Side-chain swaps in a minibinder against a Leptospira anti-sigma factor antagonist

The binder covers a mostly helical surface of the anti-sigma factor antagonist from Leptospira, where nonpolar side chains lie among serines, lysines and aspartates. All structures and binding effects described here are computed rather than measured, and they may be mistaken.

Target sequence: MNFTTKQVKNHTVVTLEGSLDIYSAPALKKELHKIIDDGAESVAIDMINIKLLDSSGIALLANLQKKLKSEEGQFFLLNVSQDVMVILKLSSLDKFFTILGAEGELP

Starting design, an 82-residue minibinder: MPTAKEIAKSAKETILKIAPKEMSGLIKEMFAIIEEALDSGNTSNVYEEGQKAVAKYPENKAKYPLEVEALIAVALYVALQN

Modelled complex:
Amino acid sequence: MNFTTKQVKNHTVVTLEGSLDIYSAPALKKELHKIIDDGAESVAIDMINIKLLDSSGIALLANLQKKLKSEEGQFFLLNVSQDVMVILKLSSLDKFFTILGAEGELP
Amino acid sequence: MPTAKEIAKSAKETILKIAPKEMSGLIKEMFAIIEEALDSGNTSNVYEEGQKAVAKYPENKAKYPLEVEALIAVALYVALQN
């Protein structure tokens, strides 16, 4: 699993590439926890380049938001696909996330 | 932050409202597993039990993959709360 990071205002924007699934989620979890532990207080996950996101990937994203919120940080999802949005709405996890269209909408 | 119980309740209501009638068996079995885990406070096996339940309904998984993924997502979210 590859990702890049950049700063947009006070947000660390993490752009994911490829598939976020049961095979890639554990390694990505470790990398993203390190970003938060190194002091990132606002993280946005940009999903524009995601080819596949399954329930394991969604659970990882929920875990990351819980970690940031417990430290009074912020978590955003950007560029969520229609299929992923259907899964989130059916599972009611869309109410859990702050979902924006693109990074230009970051406050 | 909504709790695991609040997420599971809301997901059940949404899925039962929208899901095809032929999925009713899988939906009932999945939420029985999820709700028992939440009620007992023992969520360590909820994902494995949920996968076993999905495996009993291969036509539902093939025909309604997004709905099946949503059921699994609820189970995984509950599993991660311990």

Binder helices 1 and 5 form most of the starting interface. Each variant is built on, and compared with, the best design so far, called the working design.

With A70→W, the predicted interaction is severely undermined. Binder A70, in helix 5, rests against target L90 and S91, and the tryptophan variant cannot be placed on the target with confidence. The large ring probably has no room there.

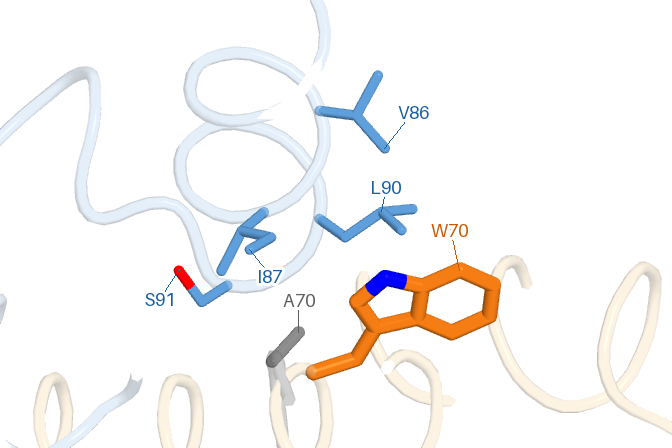
A70→W, with the old side chain in gray, the new one in orange and target V86, I87, L90 and S91 in blue. Dashes in these pictures mark polar contacts in a single prediction; the text follows the consensus of the predictions, so the two can differ.

The predicted effect of A70→Q on target engagement is a large reduction, again with no reliable bound structure. Glutamine is slimmer and more flexible than tryptophan, but it still adds bulk and brings a polar amide toward target L90.

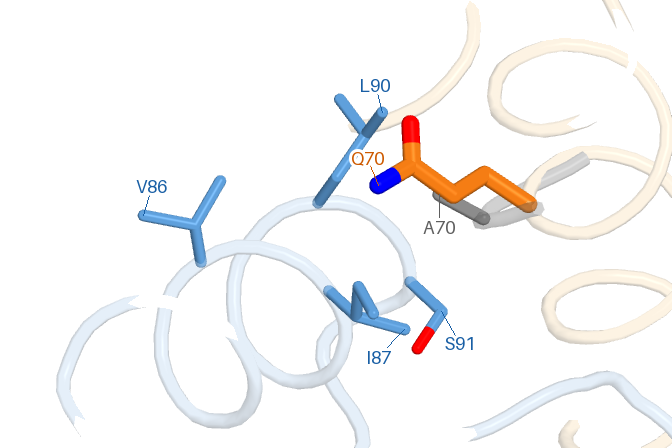
A70→Q beside target V86, I87, L90 and S91.

According to the prediction, the I15→V + L80→V variant binds far worse than the working design. Binder I15, in helix 1, only grazes target L90, while L80, in helix 5, lies against target A59. Both swaps shorten a nonpolar side chain, but no dependable complex emerges to show which one matters.

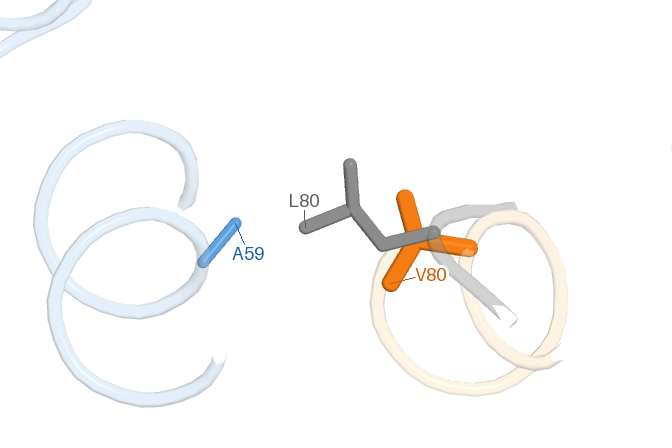
L80→V beside target A59.

The next swap is E69→I, and the result is a much looser binder in the model. Binder E69, in helix 5, hydrogen-bonds to the backbone and side chain of target S55 and touches target I87. Isoleucine cannot make those bonds, which may explain why the variant finds no convincing binding position.

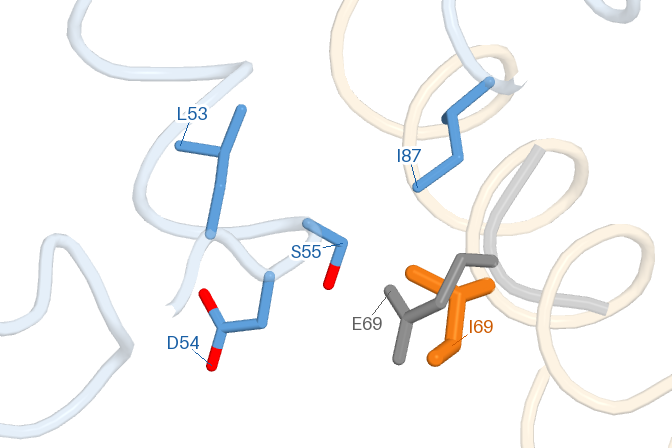
E69→I with target L53, D54, S55 and I87.

For Q81→E, the predicted affinity is higher than that of the working design. Near the end of binder helix 5, a hydrogen bond to target K66 becomes a salt bridge, and binder E67 also gains contact with target L90. Glutamate keeps the reach of glutamine while adding a charge opposite to the lysine's, the likely source of the gain. E81 is carried forward.

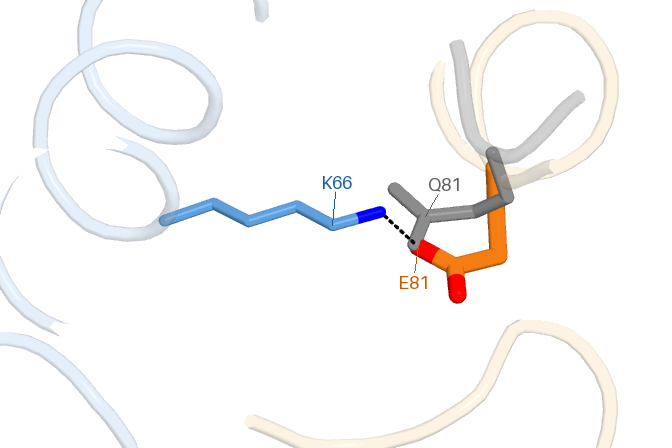
Q81→E beside target K66.

Due to L66→R, the modelled interaction is weakened. At this helix 5 position, arginine keeps the leucine's contacts with target D83, V86 and I87 and adds a salt bridge to D83, so the contacts do not explain the loss. One possibility is that holding a charge beside nonpolar residues costs more than the bridge returns.

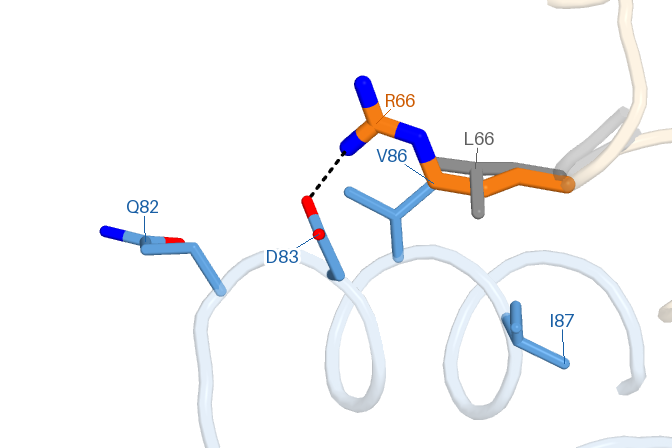
L66→R with target Q82, D83, V86 and I87.

The computed effect of T14→Y is reduced target engagement. Binder T14, in helix 1, sits against target L90. Tyrosine keeps that contact and reaches target K89, while binder M1 loses touch with target K66. The cause is unclear, but a wider reach evidently does not ensure better predicted binding.

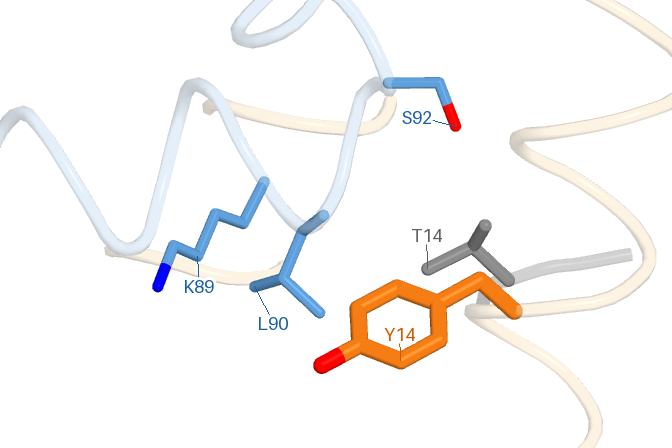
T14→Y with target K89, L90 and S92.

The L76→A + Y77→I variant is predicted to bind better than the working design. In binder helix 5, alanine largely gives up the leucine's contact with target A59, while isoleucine meets target L93 as the tyrosine did. Elsewhere, binder I7 trades target S92 for F96, binder L80 reaches target N63, and binder Y47, in helix 3, hydrogen-bonds to target S56. Smaller side chains may let the binder settle differently, though neither swap can be credited alone. Both are kept.

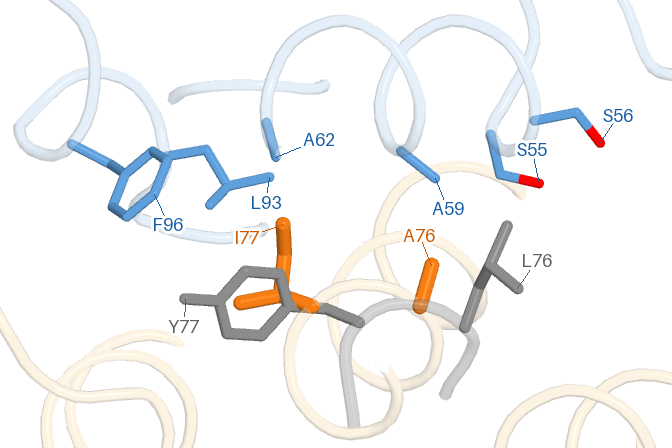
L76→A + Y77→I with target S55, S56, A59, A62, L93 and F96.

When A70→F is evaluated, the result is a far looser predicted binder. Binder A70 now nestles against target I87 and L90, and phenylalanine leaves no trustworthy complex. Together with the tryptophan and glutamine variants, this suggests a limit on size regardless of polarity.

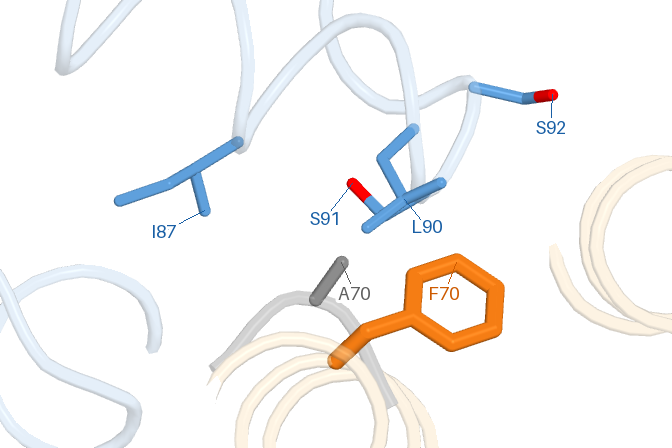
A70→F with target I87, L90, S91 and S92.

For M1→Y + A73→Q, the computed affinity is much lower. At the binder's N-terminus, tyrosine keeps the methionine's contacts with target Q65 and K69 but loses F96. In helix 5, glutamine retains the alanine's contact with target I58 and adds a hydrogen bond to the backbone of target L53. Some neighboring contacts form, but binder I7, Y47 and L66 lose their links to target L93, S56 and D83, respectively. The longer side chain at 73 may shift the interface, although its effect is not isolated.

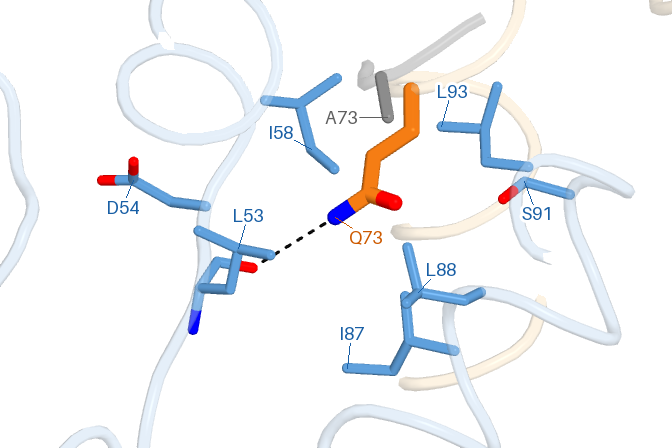
A73→Q with target L53, D54, I58, I87, L88, S91 and L93.

With A73→Q + I77→Y, the predicted interaction is greatly weakened. Binder A73 and I77 rest on target I58 and L93, respectively, whereas the variant has no well-defined bound arrangement. Earlier designs accommodate tyrosine at 77, so suspicion falls on Q73, or on crowding by the two together.

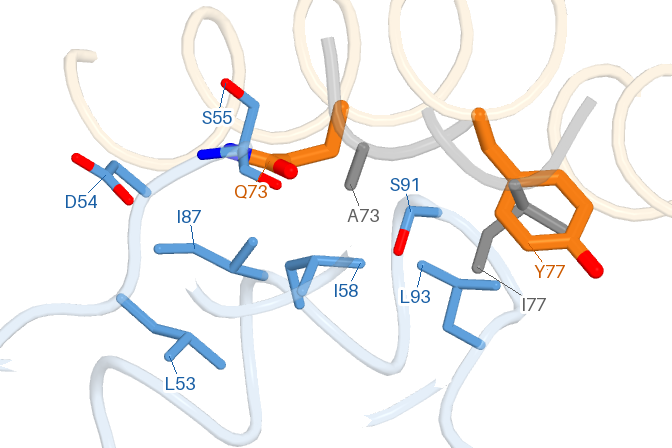
A73→Q + I77→Y with target L53, S55, I58, I87, S91 and L93.

The modelled effect of A11→G + A70→G is sharply reduced engagement. Binder A11, in helix 1, touches target S91 and makes a backbone hydrogen bond to target S92, while binder A70 meets target I87 and L90. The glycines only skim this surface, and binder L80 loses target N63. Removing the methyl groups probably leaves gaps and may also loosen both helices, but the share of each swap is unknown.

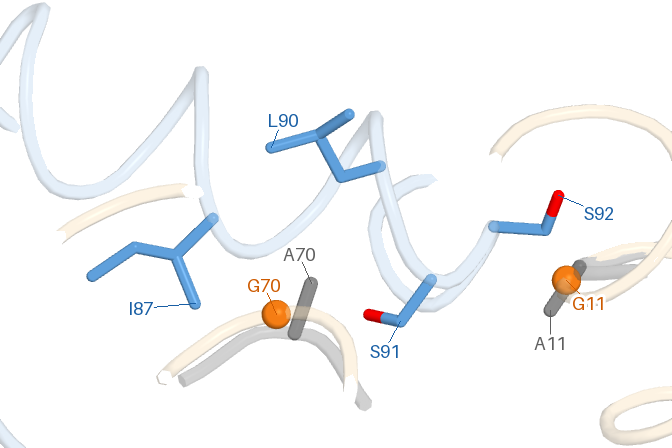
A11→G + A70→G with target I87, L90, S91 and S92.

According to the prediction, the I77→F variant binds far better than the working design. Isoleucine meets only target L93, whereas phenylalanine spans target A62, L93 and F96. Binder S10 gains a hydrogen bond to target K95, binder I7 shifts from target F96 to S92, and binder E69 approaches the like-charged target D54. The ring appears to fill a nonpolar patch better than isoleucine, without the hydroxyl that the earlier tyrosine has to accommodate. F77 joins the working design.

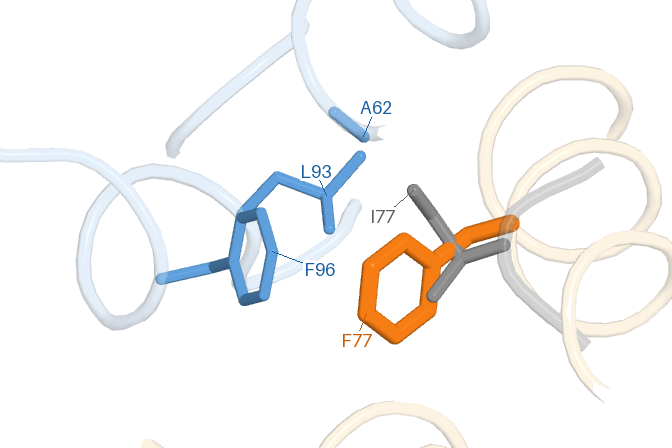
I77→F with target A62, L93 and F96.

The next variant, E69→K + L80→I, is a looser binder in the model. Lysine removes the like-charge pairing with target D54 and still touches target I87, but forfeits the hydrogen bonds to target S55. Isoleucine contacts target A59 in place of A62 and N63, and binder Y47 moves its hydrogen bond from target S56 to S55. Losing the glutamate's bonds is a plausible cause, consistent with E69→I, though the swap at 80 may contribute.

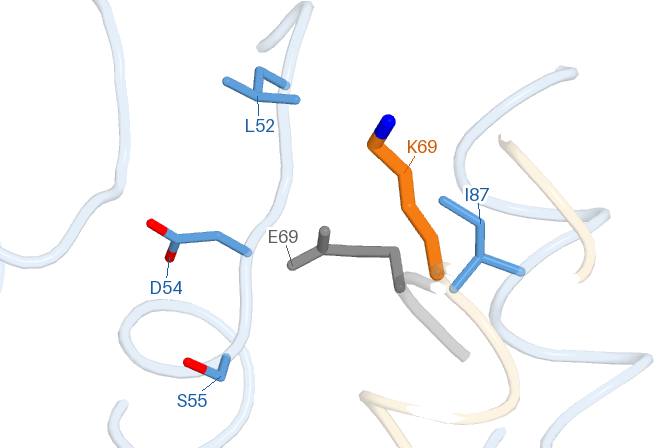
E69→K with target L52, D54, S55 and I87.

For V74→R, the expected affinity is far lower. Binder V74, in helix 5, lies against target S91, and the arginine variant cannot be positioned reliably. A long, charged side chain probably does not fit where the compact valine sits.

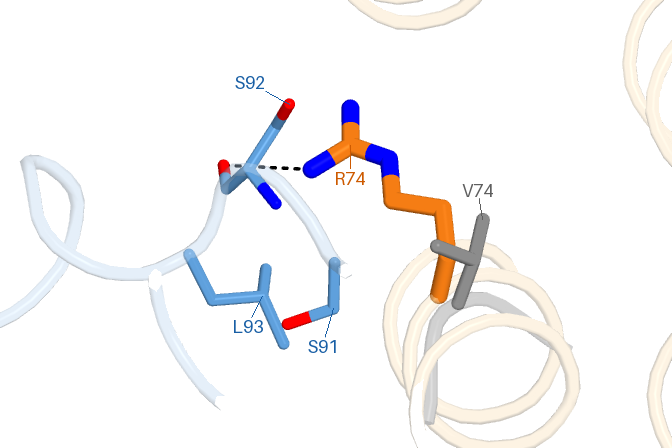
V74→R with target S91, S92 and L93.

Due to M1→S + I72→M, the predicted interaction is reinforced. Binder M1 contacts target Q65, K69 and F96, whereas serine merely brushes F96. In helix 5, methionine at 72 touches target S55 more lightly than isoleucine does. These reduced contacts do not explain the gain, which may be indirect: binder Y47 adds a hydrogen bond to target S55, and the close charge pairing of binder E69 with target D54 eases. Both swaps are carried forward, with their separate effects unresolved.

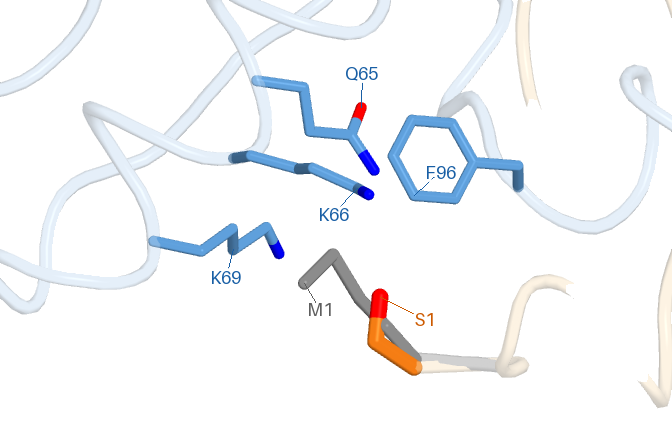
M1→S with target Q65, K66, K69 and F96.

The predicted effect of I7→H on target engagement is a steep decline. In binder helix 1, histidine keeps the isoleucine's contacts with target S92 and L93 and adds hydrogen bonds to the backbone of target S91 and S92. Binder L80 also gains contacts, but binder P2, S10 and F77 lose theirs with target F96, K95 and K66, respectively. A polar ring may unsettle the surrounding fit by more than its new bonds repay.

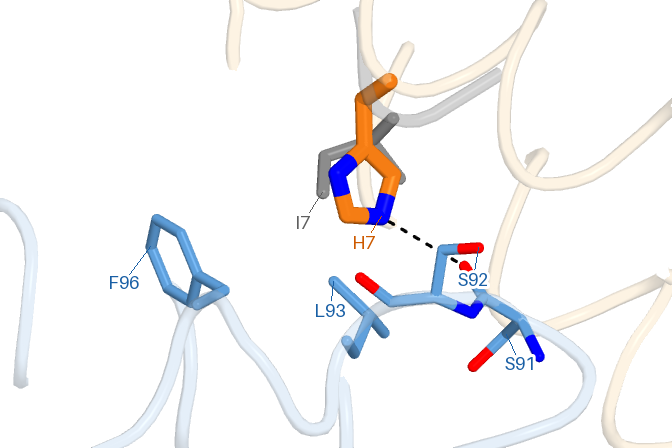
I7→H with target S91, S92, L93 and F96.

The best design overall carries M1→S + I72→M + L76→A + Y77→F + Q81→E relative to the start, and it is predicted to bind far better than the starting design.

Final sequence: SPTAKEIAKSAKETILKIAPKEMSGLIKEMFAIIEEALDSGNTSNVYEEGQKAVAKYPENKAKYPLEVEALMAVAAFVALEN

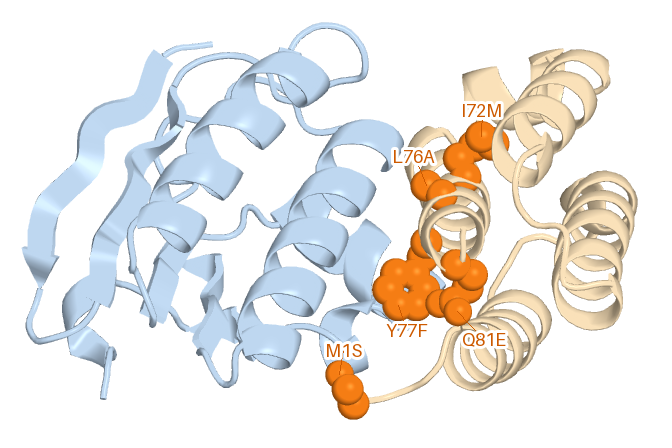
The whole final complex, with the target in pale blue, the binder in pale orange and the side chains that differ from the start as orange spheres.

Against this target, the predictions favor a closely fitted nonpolar core on binder helices 1 and 5. Phenylalanine at binder position 77 suits the patch formed by target A62, L93 and F96. Aliphatic side chains are preferred over the alternatives tried at binder I7, L66 and V74, which face target L93, the D83 to I87 stretch and S91, respectively. Alanine is favored at binder position 70, against target I87 and L90. On the evidence of paired swaps, so are alanines at 11, 73 and 76 and leucine at 80.

Around that core, the predictions favor glutamate at binder position 69, to hydrogen-bond with target S55, and at 81, to pair with target K66. Binder S10 and Y47 supply further hydrogen bonds. The changes to avoid in the binder are added bulk at 70 and probably 73, glycine at 11 and 70 together, arginine at 66 or 74, tyrosine at 14 and histidine at 7, even where the new side chain offers an extra hydrogen bond or salt bridge.